# A nanobody against a helical face of RecX

The target is the regulatory protein RecX from a Phycisphaerae bacterium, and the site is a largely helical surface where alanines, valines and a leucine lie among charged and amide side chains. A binder must cover the nonpolar patches while leaving the polar groups either paired or in water. All structures and outcomes here are computed, and none has been tested at the bench.

Target sequence: MIAKIQLGEVKQECFDAAIRLLESRLHSRAELQRKLGRKEFGGVVIGAVLDDLTRLNYIDDARFAATKALTAAQRKQHGPRRAMLELAKAGVTGETARRAVENVYEVTDSLFIARQLAQKRAERLRKLDPIVARRRLAGMLLRRGFEYETIRPVIDEVLGDVQDGTSSD

Starting nanobody: QVQLQESGGGLVQPGGSLRLSCAASGSISSDYAMGWYRQAPGKQREPVAISYPGGSTSYAEPVKGRFTISRDNAQNKVYLQMNSLKPEDTAVYYCWLLILSNVLLSWGQGTQVTVSS

Predicted complex (target, then binder):
Amino acid sequence: MIAKIQLGEVKQECFDAAIRLLESRLHSRAELQRKLGRKEFGGVVIGAVLDDLTRLNYIDDARFAATKALTAAQRKQHGPRRAMLELAKAGVTGETARRAVENVYEVTDSLFIARQLAQKRAERLRKLDPIVARRRLAGMLLRRGFEYETIRPVIDEVLGDVQDGTSSD
Amino acid sequence: QVQLQESGGGLVQPGGSLRLSCAASGSISSDYAMGWYRQAPGKQREPVAISYPGGSTSYAEPVKGRFTISRDNAQNKVYLQMNSLKPEDTAVYYCWLLILSNVLLSWGQGTQVTVSS
């Protein structure tokens, strides 16, 4: 009797802690497992709480992945490689992460995002040596997770082609 | 299952306006993004406008200041108000919807917009 009551109380405390975390933002299952572990709940209790939260639709890694990928594209202006990395840091990998990134970046086109980033910087970059400007813009886009196939045409569009005989002193 | 139906396309003179509608049918119990792509003859599809969950929007550079995306969440509709239309806006316009809870991407069948004298 007392042991059953104490176990039920610990599970309820873990559930309440998870709900408080979810009130601030969406979490992946892995994020909640890590944070609840740091609050020193036992693994069996955490697993039971996470299963309950999944059944009740409080957590869903597919929804988490799609929301995080969409935020990466919209707010952070990240390319798909960076979105995959950030999902992996949150413990979402494999088909769940790949499907979310693929579907999000199909409608938020990498070229579209990279072009907007480059256009914001175009006036300042055009004042630099053309080779330096192209290298700087390429580095910025690469760090944001865009692929070369996206980066090159965006740079050519925004900064122009240096193949037209620009002198290098 | 979510089905999308575009309407509001047609023939318009340069400088004119059109308002496209996209109605989503079926059950949607999650946050979603909606938007528009277009495809001109002989070209690949390109993005036009996006309405994100929470109300933010994004626009392709050629349409900024001329097009406005908006939505009616009560009817699960999205609109594209197209002003100051140019011949280069001639295309089939496709609505799309991305449901976040199951990462379901749906496309409409498209509506023709023709801008010519």

Numbering is sequential along each chain and follows no antibody scheme. Every swap is in the binder. Each variant is built on and compared with the baseline, the best design so far, and its swaps are carried forward only if it improves on that design.

## CDR2 and the neighbouring loops

The first variant combines I50->D and S56->N in CDR2, where I50 rests against target T108 and S56 has no lasting partner. The nanobody's grip on the target is predicted to loosen greatly. No reliable binding pose emerges. Burying a carboxylate in place of isoleucine could be costly, although the two swaps are not separated.

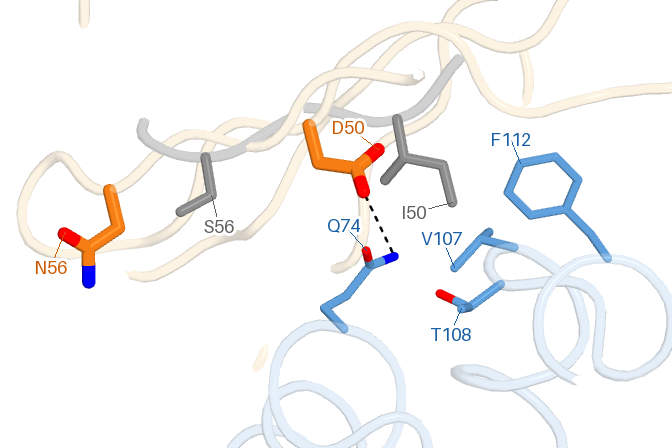
I50->D and S56->N near target Q74, V107, T108 and F112, with old side chains in gray, new ones in orange and target residues in blue. In every panel, a dashed line is a polar contact in that particular model; the discussion ignores those that don't recur across predictions.

Y52->I replaces a CDR2 ring lying on target L70 and Q74, while L104->T changes a CDR3 residue that only grazes target R99. Predicted binding surpasses that of the starting design, and this variant becomes the baseline. I52 keeps the L70 contact, and binder A33 and I50 now reach target L70 and Q74, respectively. T104 remains peripheral. The loops may settle more closely, or removing an exposed leucine may help.

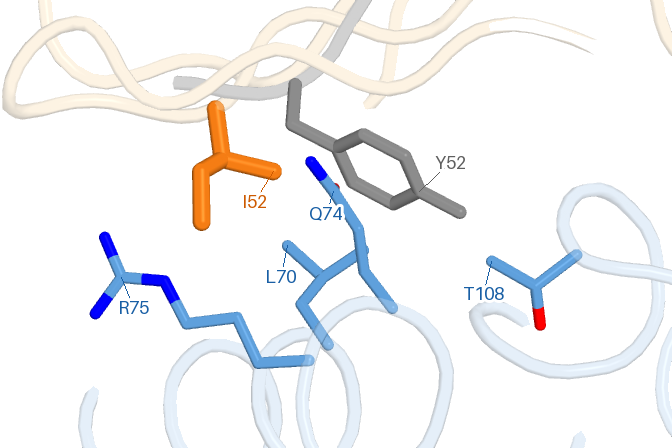
Y52->I beside target L70, Q74, R75 and T108.

The next variant carries D31->G, I52->N, T57->L and T104->N. In CDR1, D31 forms a salt bridge with target R63; I52 covers target L70, and T57 and T104 skim target Q74 and R99. The variant is dropped, with weaker predicted binding. N52 hydrogen-bonds to Q74, but G31 has no steady contact, and neither position 52 nor binder A33 now covers L70. One hydrogen bond probably cannot repay these combined losses.

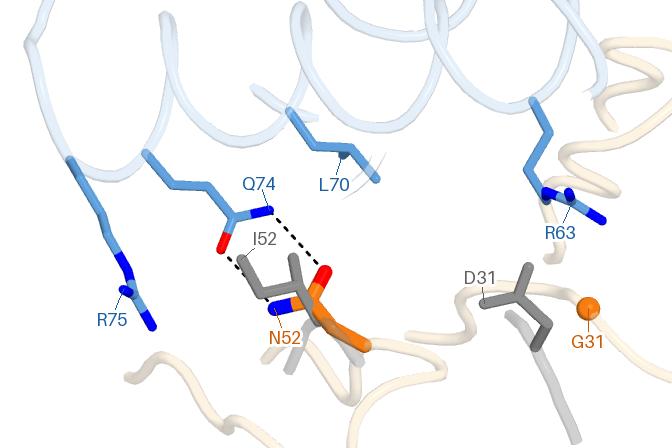
I52->N and D31->G with target R63, L70, Q74 and R75.

A33->Y and I52->F put rings at two positions touching target L70. With them come V103->E, at a CDR3 residue seated on target A62, A66, R99 and N103, and L105->V, at one lying on target E106 and V107. Modelling suggests that the binder loses much of its affinity. It cannot be placed with confidence. Crowding at L70 and a charge beside the target's alanines are both plausible causes.

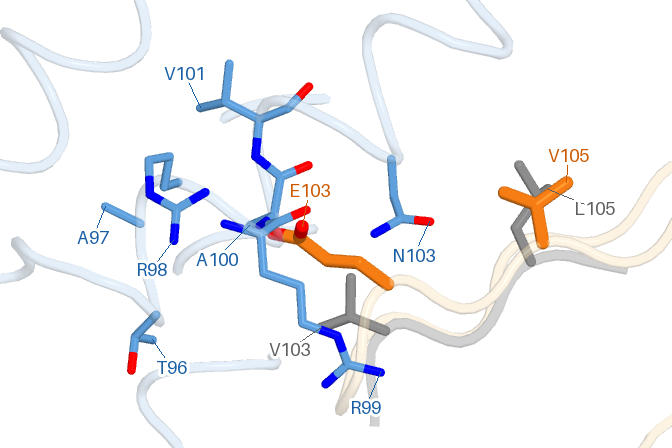
V103->E and L105->V, laid onto the baseline pose near target R99, A100 and N103.

D31->I removes the acid paired with target R63, and I52->Y restores the original ring at target L70. Together they produce a large loss in predicted binding, with no dependable pose. Since the starting design accommodates Y52, suspicion falls on the isoleucine facing an arginine, though it is not tested alone.

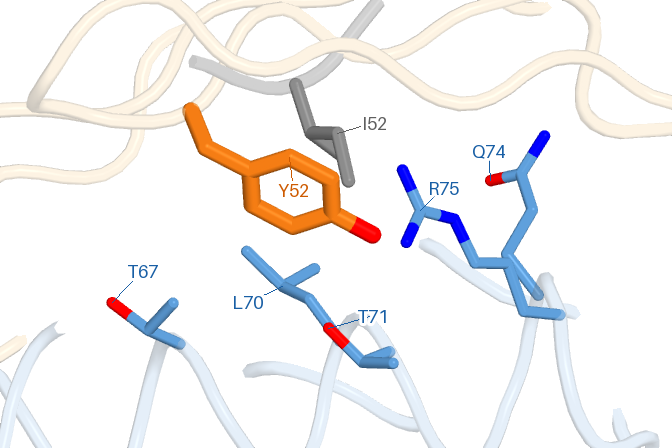
I52->Y beside target T67, L70, Q74 and R75.

## The CDR3 tip and the CDR2 edge

V103->A trims the side chain seated on target A62, A66, R99 and N103. With this swap the complex is expected to be about as stable as before, so the baseline keeps valine. A103 touches target R99 and A100, and its backbone hydrogen bond moves from R99 to N103. The binder's D31 salt bridge and A33 contact also lapse, which suggests that neither these nor valine's extra bulk is essential.

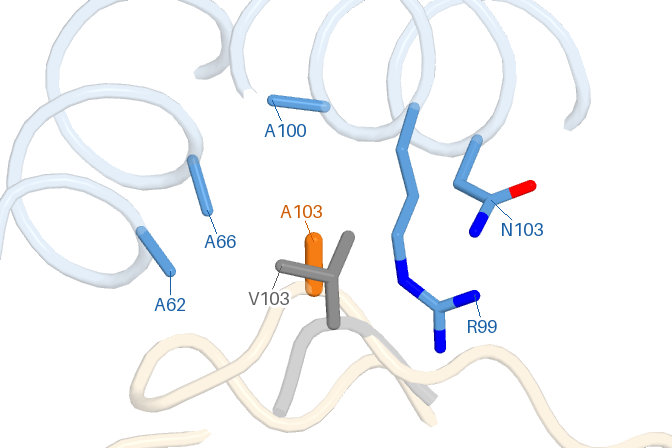
V103->A among target A62, A66, R99, A100 and N103.

S56->K, S58->T, W96->Y and L105->K come together. S56 now hydrogen-bonds to target R75, S58 touches target Q74, and W96 and L105 both cover target V107. The modelled grip loosens sharply, and no credible pose is found. One lysine would face an arginine and the other would replace nonpolar cover on V107; either could be responsible.

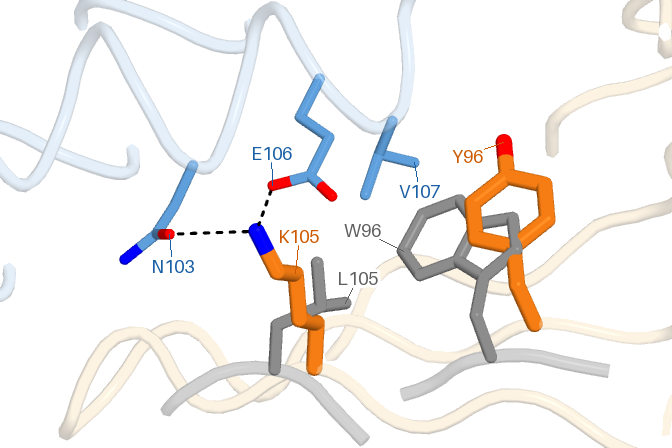
L105->K and W96->Y near target N103, E106 and V107.

S56->E alone changes the serine that hydrogen-bonds to target R75. Computed binding exceeds that of the baseline, and E56 is carried forward. The glutamate lies along R75 and forms a salt bridge with it. Its reach and negative charge appear well matched to the arginine, and here the gain belongs to a single swap.

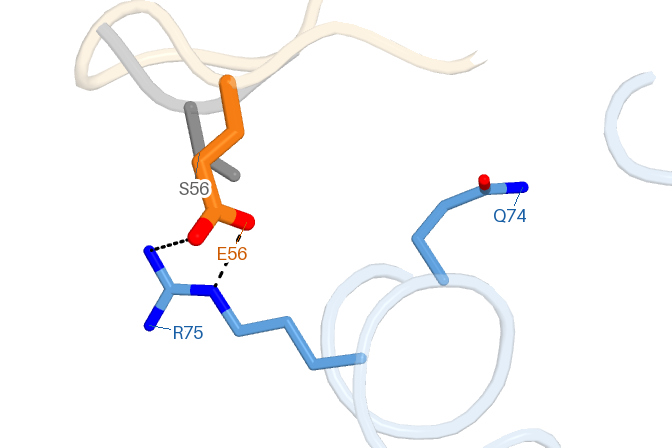
S56->E beside target Q74 and R75.

E56->R reverses the charge in that salt bridge, and L105->P replaces the leucine on target E106 and V107. This variant is set aside, as it is predicted to bind less well. R56 sits close to the like charge of R75, and P105 touches target N103 instead. Binder Q44 and S58 gain contacts, but Y37 and V103 lose hydrogen bonds and L100 leaves target A66. Repulsion and a proline-distorted CDR3 may both contribute.

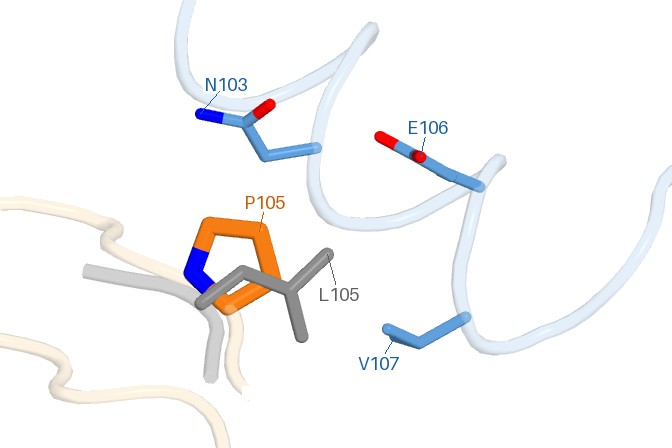
L105->P with target N103, E106 and V107.

## Around target R63, R75 and R99

The next swaps are D31->N, Y59->F, L98->T and S101->G. D31 pairs with target R63 and L98 rests on target V104, while Y59 brushes target F112 and Q116, and S101 brushes target D60, A62 and R63. The model indicates a large loss of affinity and gives no trustworthy pose. Lost charge, reduced cover of V104 and a more flexible CDR3 are all possible explanations.

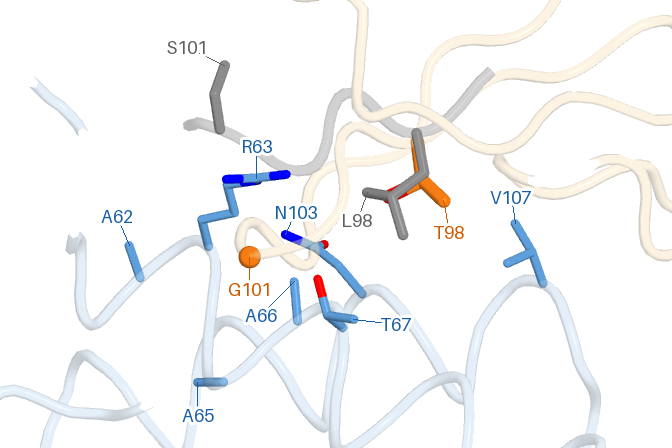
S101->G and L98->T, laid onto the baseline pose near target A62, R63, A66 and V107.

S101->Y enlarges that lightly engaged serine, and N102->E alters a residue whose backbone bonds to target R99. Introduced into the baseline, they lower predicted binding. Y101 lies against target R63, and E102 keeps the backbone bond without forming a salt bridge. Binder V103 loses its hydrogen bond to target N103, so the loop may have shifted unfavourably.

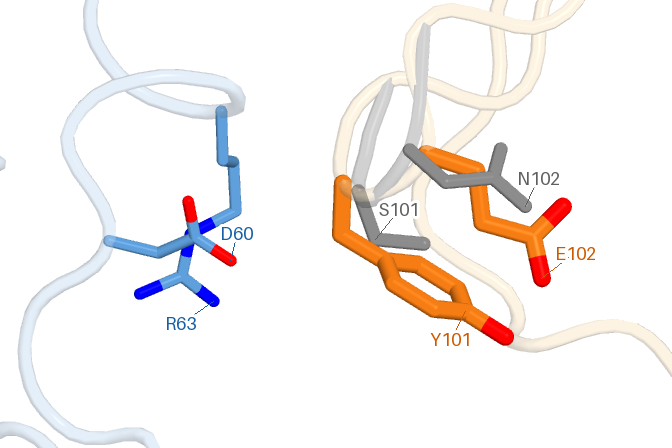
S101->Y and N102->E near target D60 and R63.

E56->W exchanges the partner of target R75 for a large aromatic group. The resulting complex is expected to be less stable. W56 spreads over target Q74 and R75, but the salt bridge is gone, as are hydrogen bonds from binder Y37 and V103 to target E106 and N103. Charge pairing seems worth more here than added surface.

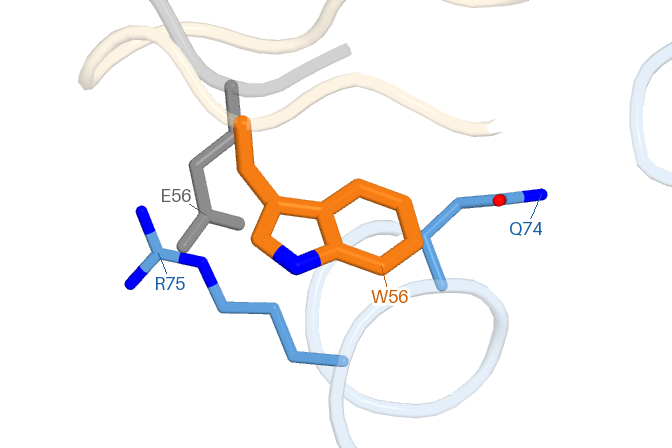
E56->W beside target Q74 and R75.

S101->T adds a methyl group near target D60, A62 and R63, while V103->A again shortens the valine on target A62, A66, R99, A100 and N103. The predicted grip loosens. T101 stays marginal, and A103 retains only A100 and a backbone bond to N103, although binder T104, L105 and W107 gain contacts. Alanine was neutral on an earlier baseline, so the branched threonine may be at fault, but the contacts do not settle this.

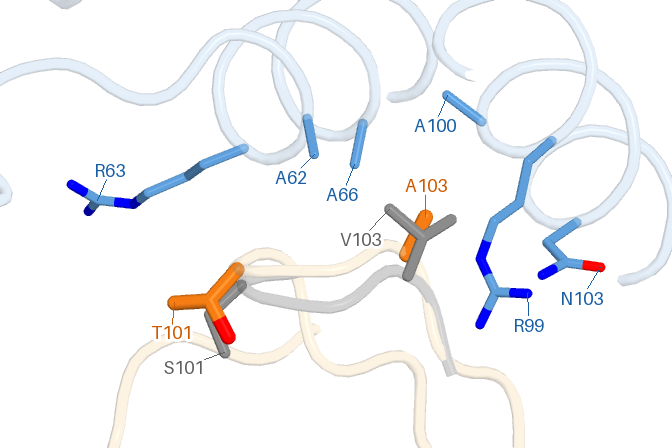
V103->A and S101->T among target A62, R63, A66, A100 and N103.

V103->A next accompanies I52->Y, S58->T and N102->G. The valine has the same partners as before, I52 covers target L70, S58 grazes target Q74, and the backbone of N102 bonds to target R99. Predicted binding surpasses that of the baseline, and all four swaps are kept. Y52 spans L70 and Q74, binder P53 joins it on L70, and E56 adds a hydrogen bond to Q74. G102 and A103 bond through their backbones to target R99 and N103, while T58 has no steady partner. A less bulky CDR3 tip may let CDR2 seat more fully, but no single swap can be credited.

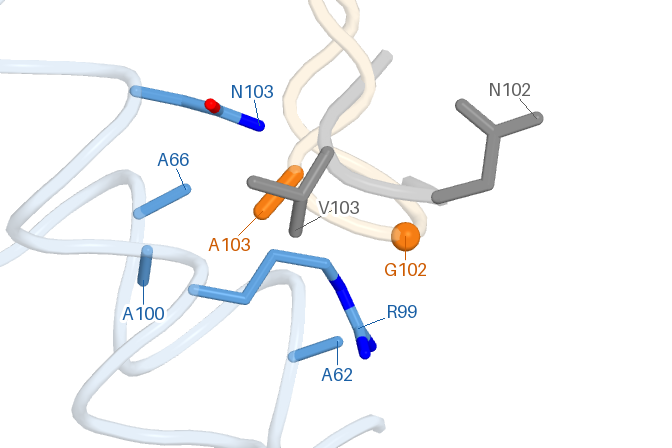
V103->A and N102->G with target A62, A66, R99, A100 and N103.

## The surface around target A66 and L70

E56->Y replaces the glutamate engaging target Q74 and R75, and A103->H enlarges the residue on target A100. The variant is discarded, with far weaker predicted binding. Y56 touches R75 without pairing its charge. H103 reaches target A62 and R99, but binder P53, L105 and W107 lose contacts with target L70, N103 and V107. The histidine may prop the interface open, compounding the loss of the salt bridge.

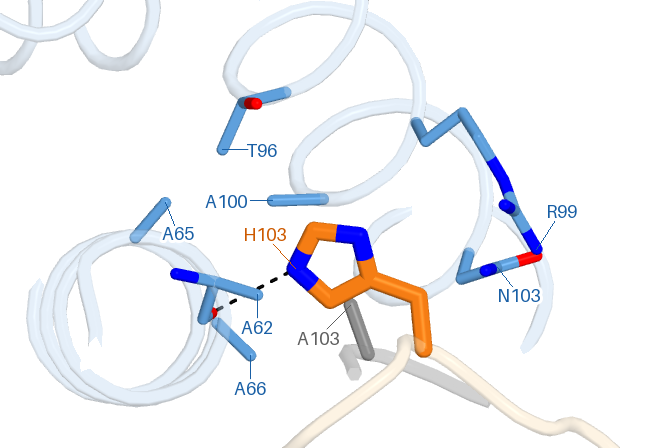
A103->H near target A62, A66, R99, A100 and N103.

L100->Q makes a single change to the CDR3 leucine lying on target A66. Modelling suggests that the binder loses affinity. Q100 touches more of the target, reaching R63 and L70 as well as A66, yet forms no hydrogen bond to it. The amide probably gives up water without compensation.

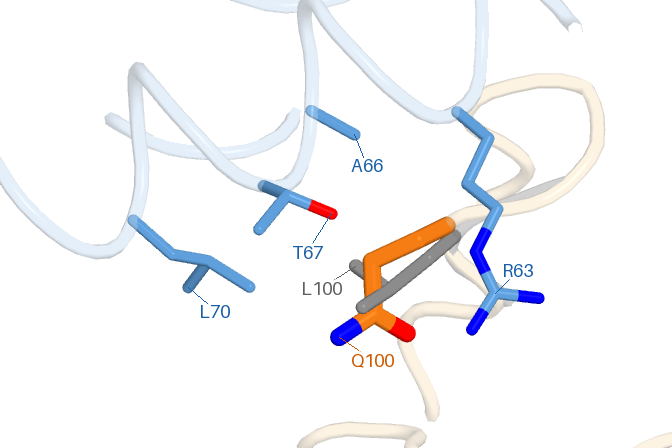
L100->Q beside target R63, A66, T67 and L70.

A33->I enlarges a residue just within reach of target L70, and S101->H replaces a serine that now hydrogen-bonds to target D60. The pair produces a large loss in computed binding. Both new side chains engage those partners, and binder D31 and T104 gain polar contacts, but I50, P53 and L100 come away from target T108, L70 and A66. The added bulk may hold the surfaces apart.

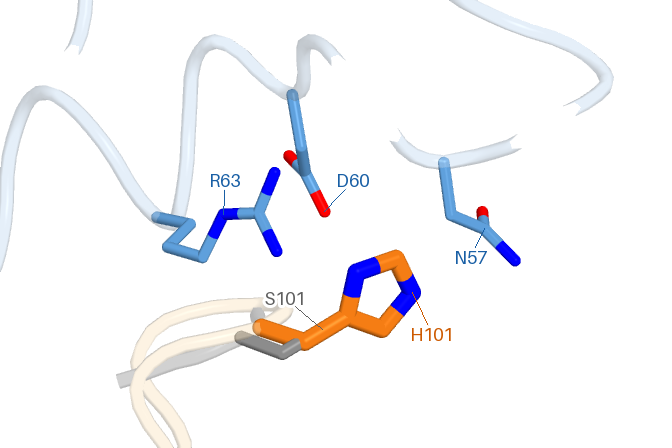
S101->H near target N57, D60 and R63.

E56->G, T58->S, A103->V and T104->S are made together. E56 engages target Q74 and R75, A103 sits on target A100, and the two threonines touch little or nothing. The complex is predicted to be less stable. V103 regains target A62 and A66, but G56 merely skims Q74 and binder L105 leaves target N103. As valine was accommodated earlier, losing the glutamate is the likeliest cause.

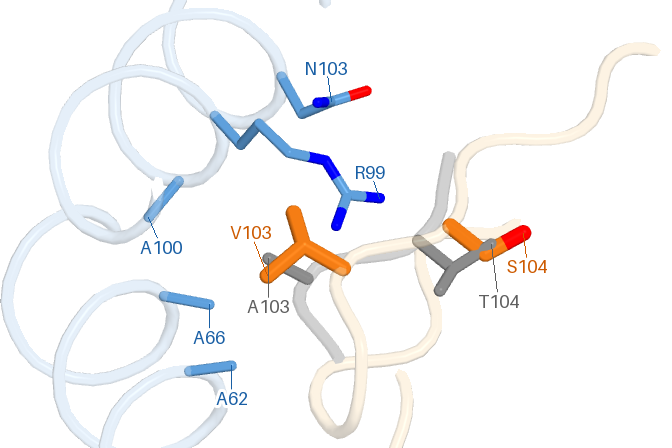
A103->V and T104->S with target A62, A66, R99, A100 and N103.

## What the RecX surface asks of a binder

The best design overall differs from the start by S56->E, S58->T, N102->G, V103->A and L104->T, with tyrosine restored at position 52. It has a confidently modelled interface and is predicted to bind far better than the starting nanobody.

Final sequence: QVQLQESGGGLVQPGGSLRLSCAASGSISSDYAMGWYRQAPGKQREPVAISYPGGETTYAEPVKGRFTISRDNAQNKVYLQMNSLKPEDTAVYYCWLLILSGATLSWGQGTQVTVSS

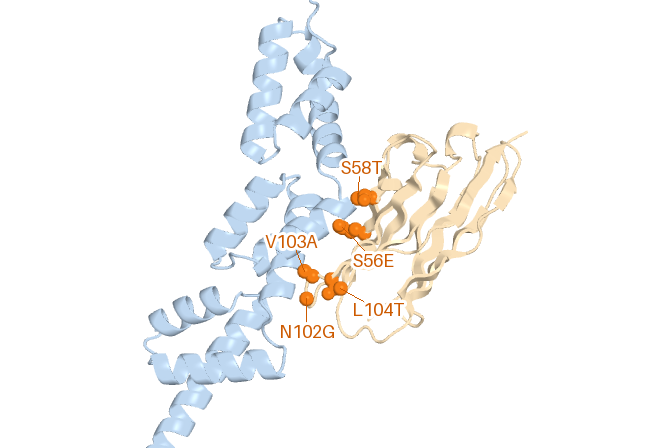
The whole complex, with the target in pale blue, the binder in pale orange and side chains that differ from the start as orange spheres.

The predictions most clearly favour glutamate at binder position 56, paired with target R75, and leucine over glutamine at position 100, on target A66. They also favour nonpolar cover of target L70 from position 52, where tyrosine or isoleucine can serve depending on the rest of the design.

The CDR3 tip appears to suit small residues. Binder S101 bonds to target D60, while positions 102 and 103 bond through their backbones to target R99 and N103, with alanine or valine accommodated at 103. Binder Y37, W96, L105 and W107 surround target V107, and L98, I50 and P47 cover target V104, T108 and F112, respectively. These are best kept hydrophobic, though none is tested singly.

The predictions argue against positive charge opposite target R75, polar groups on the nonpolar patches, and bulk at binder positions 33, 101 and 103, although much of that evidence comes from combined swaps. An extra contact is a poor bargain when it costs the R75 salt bridge or disturbs packing elsewhere.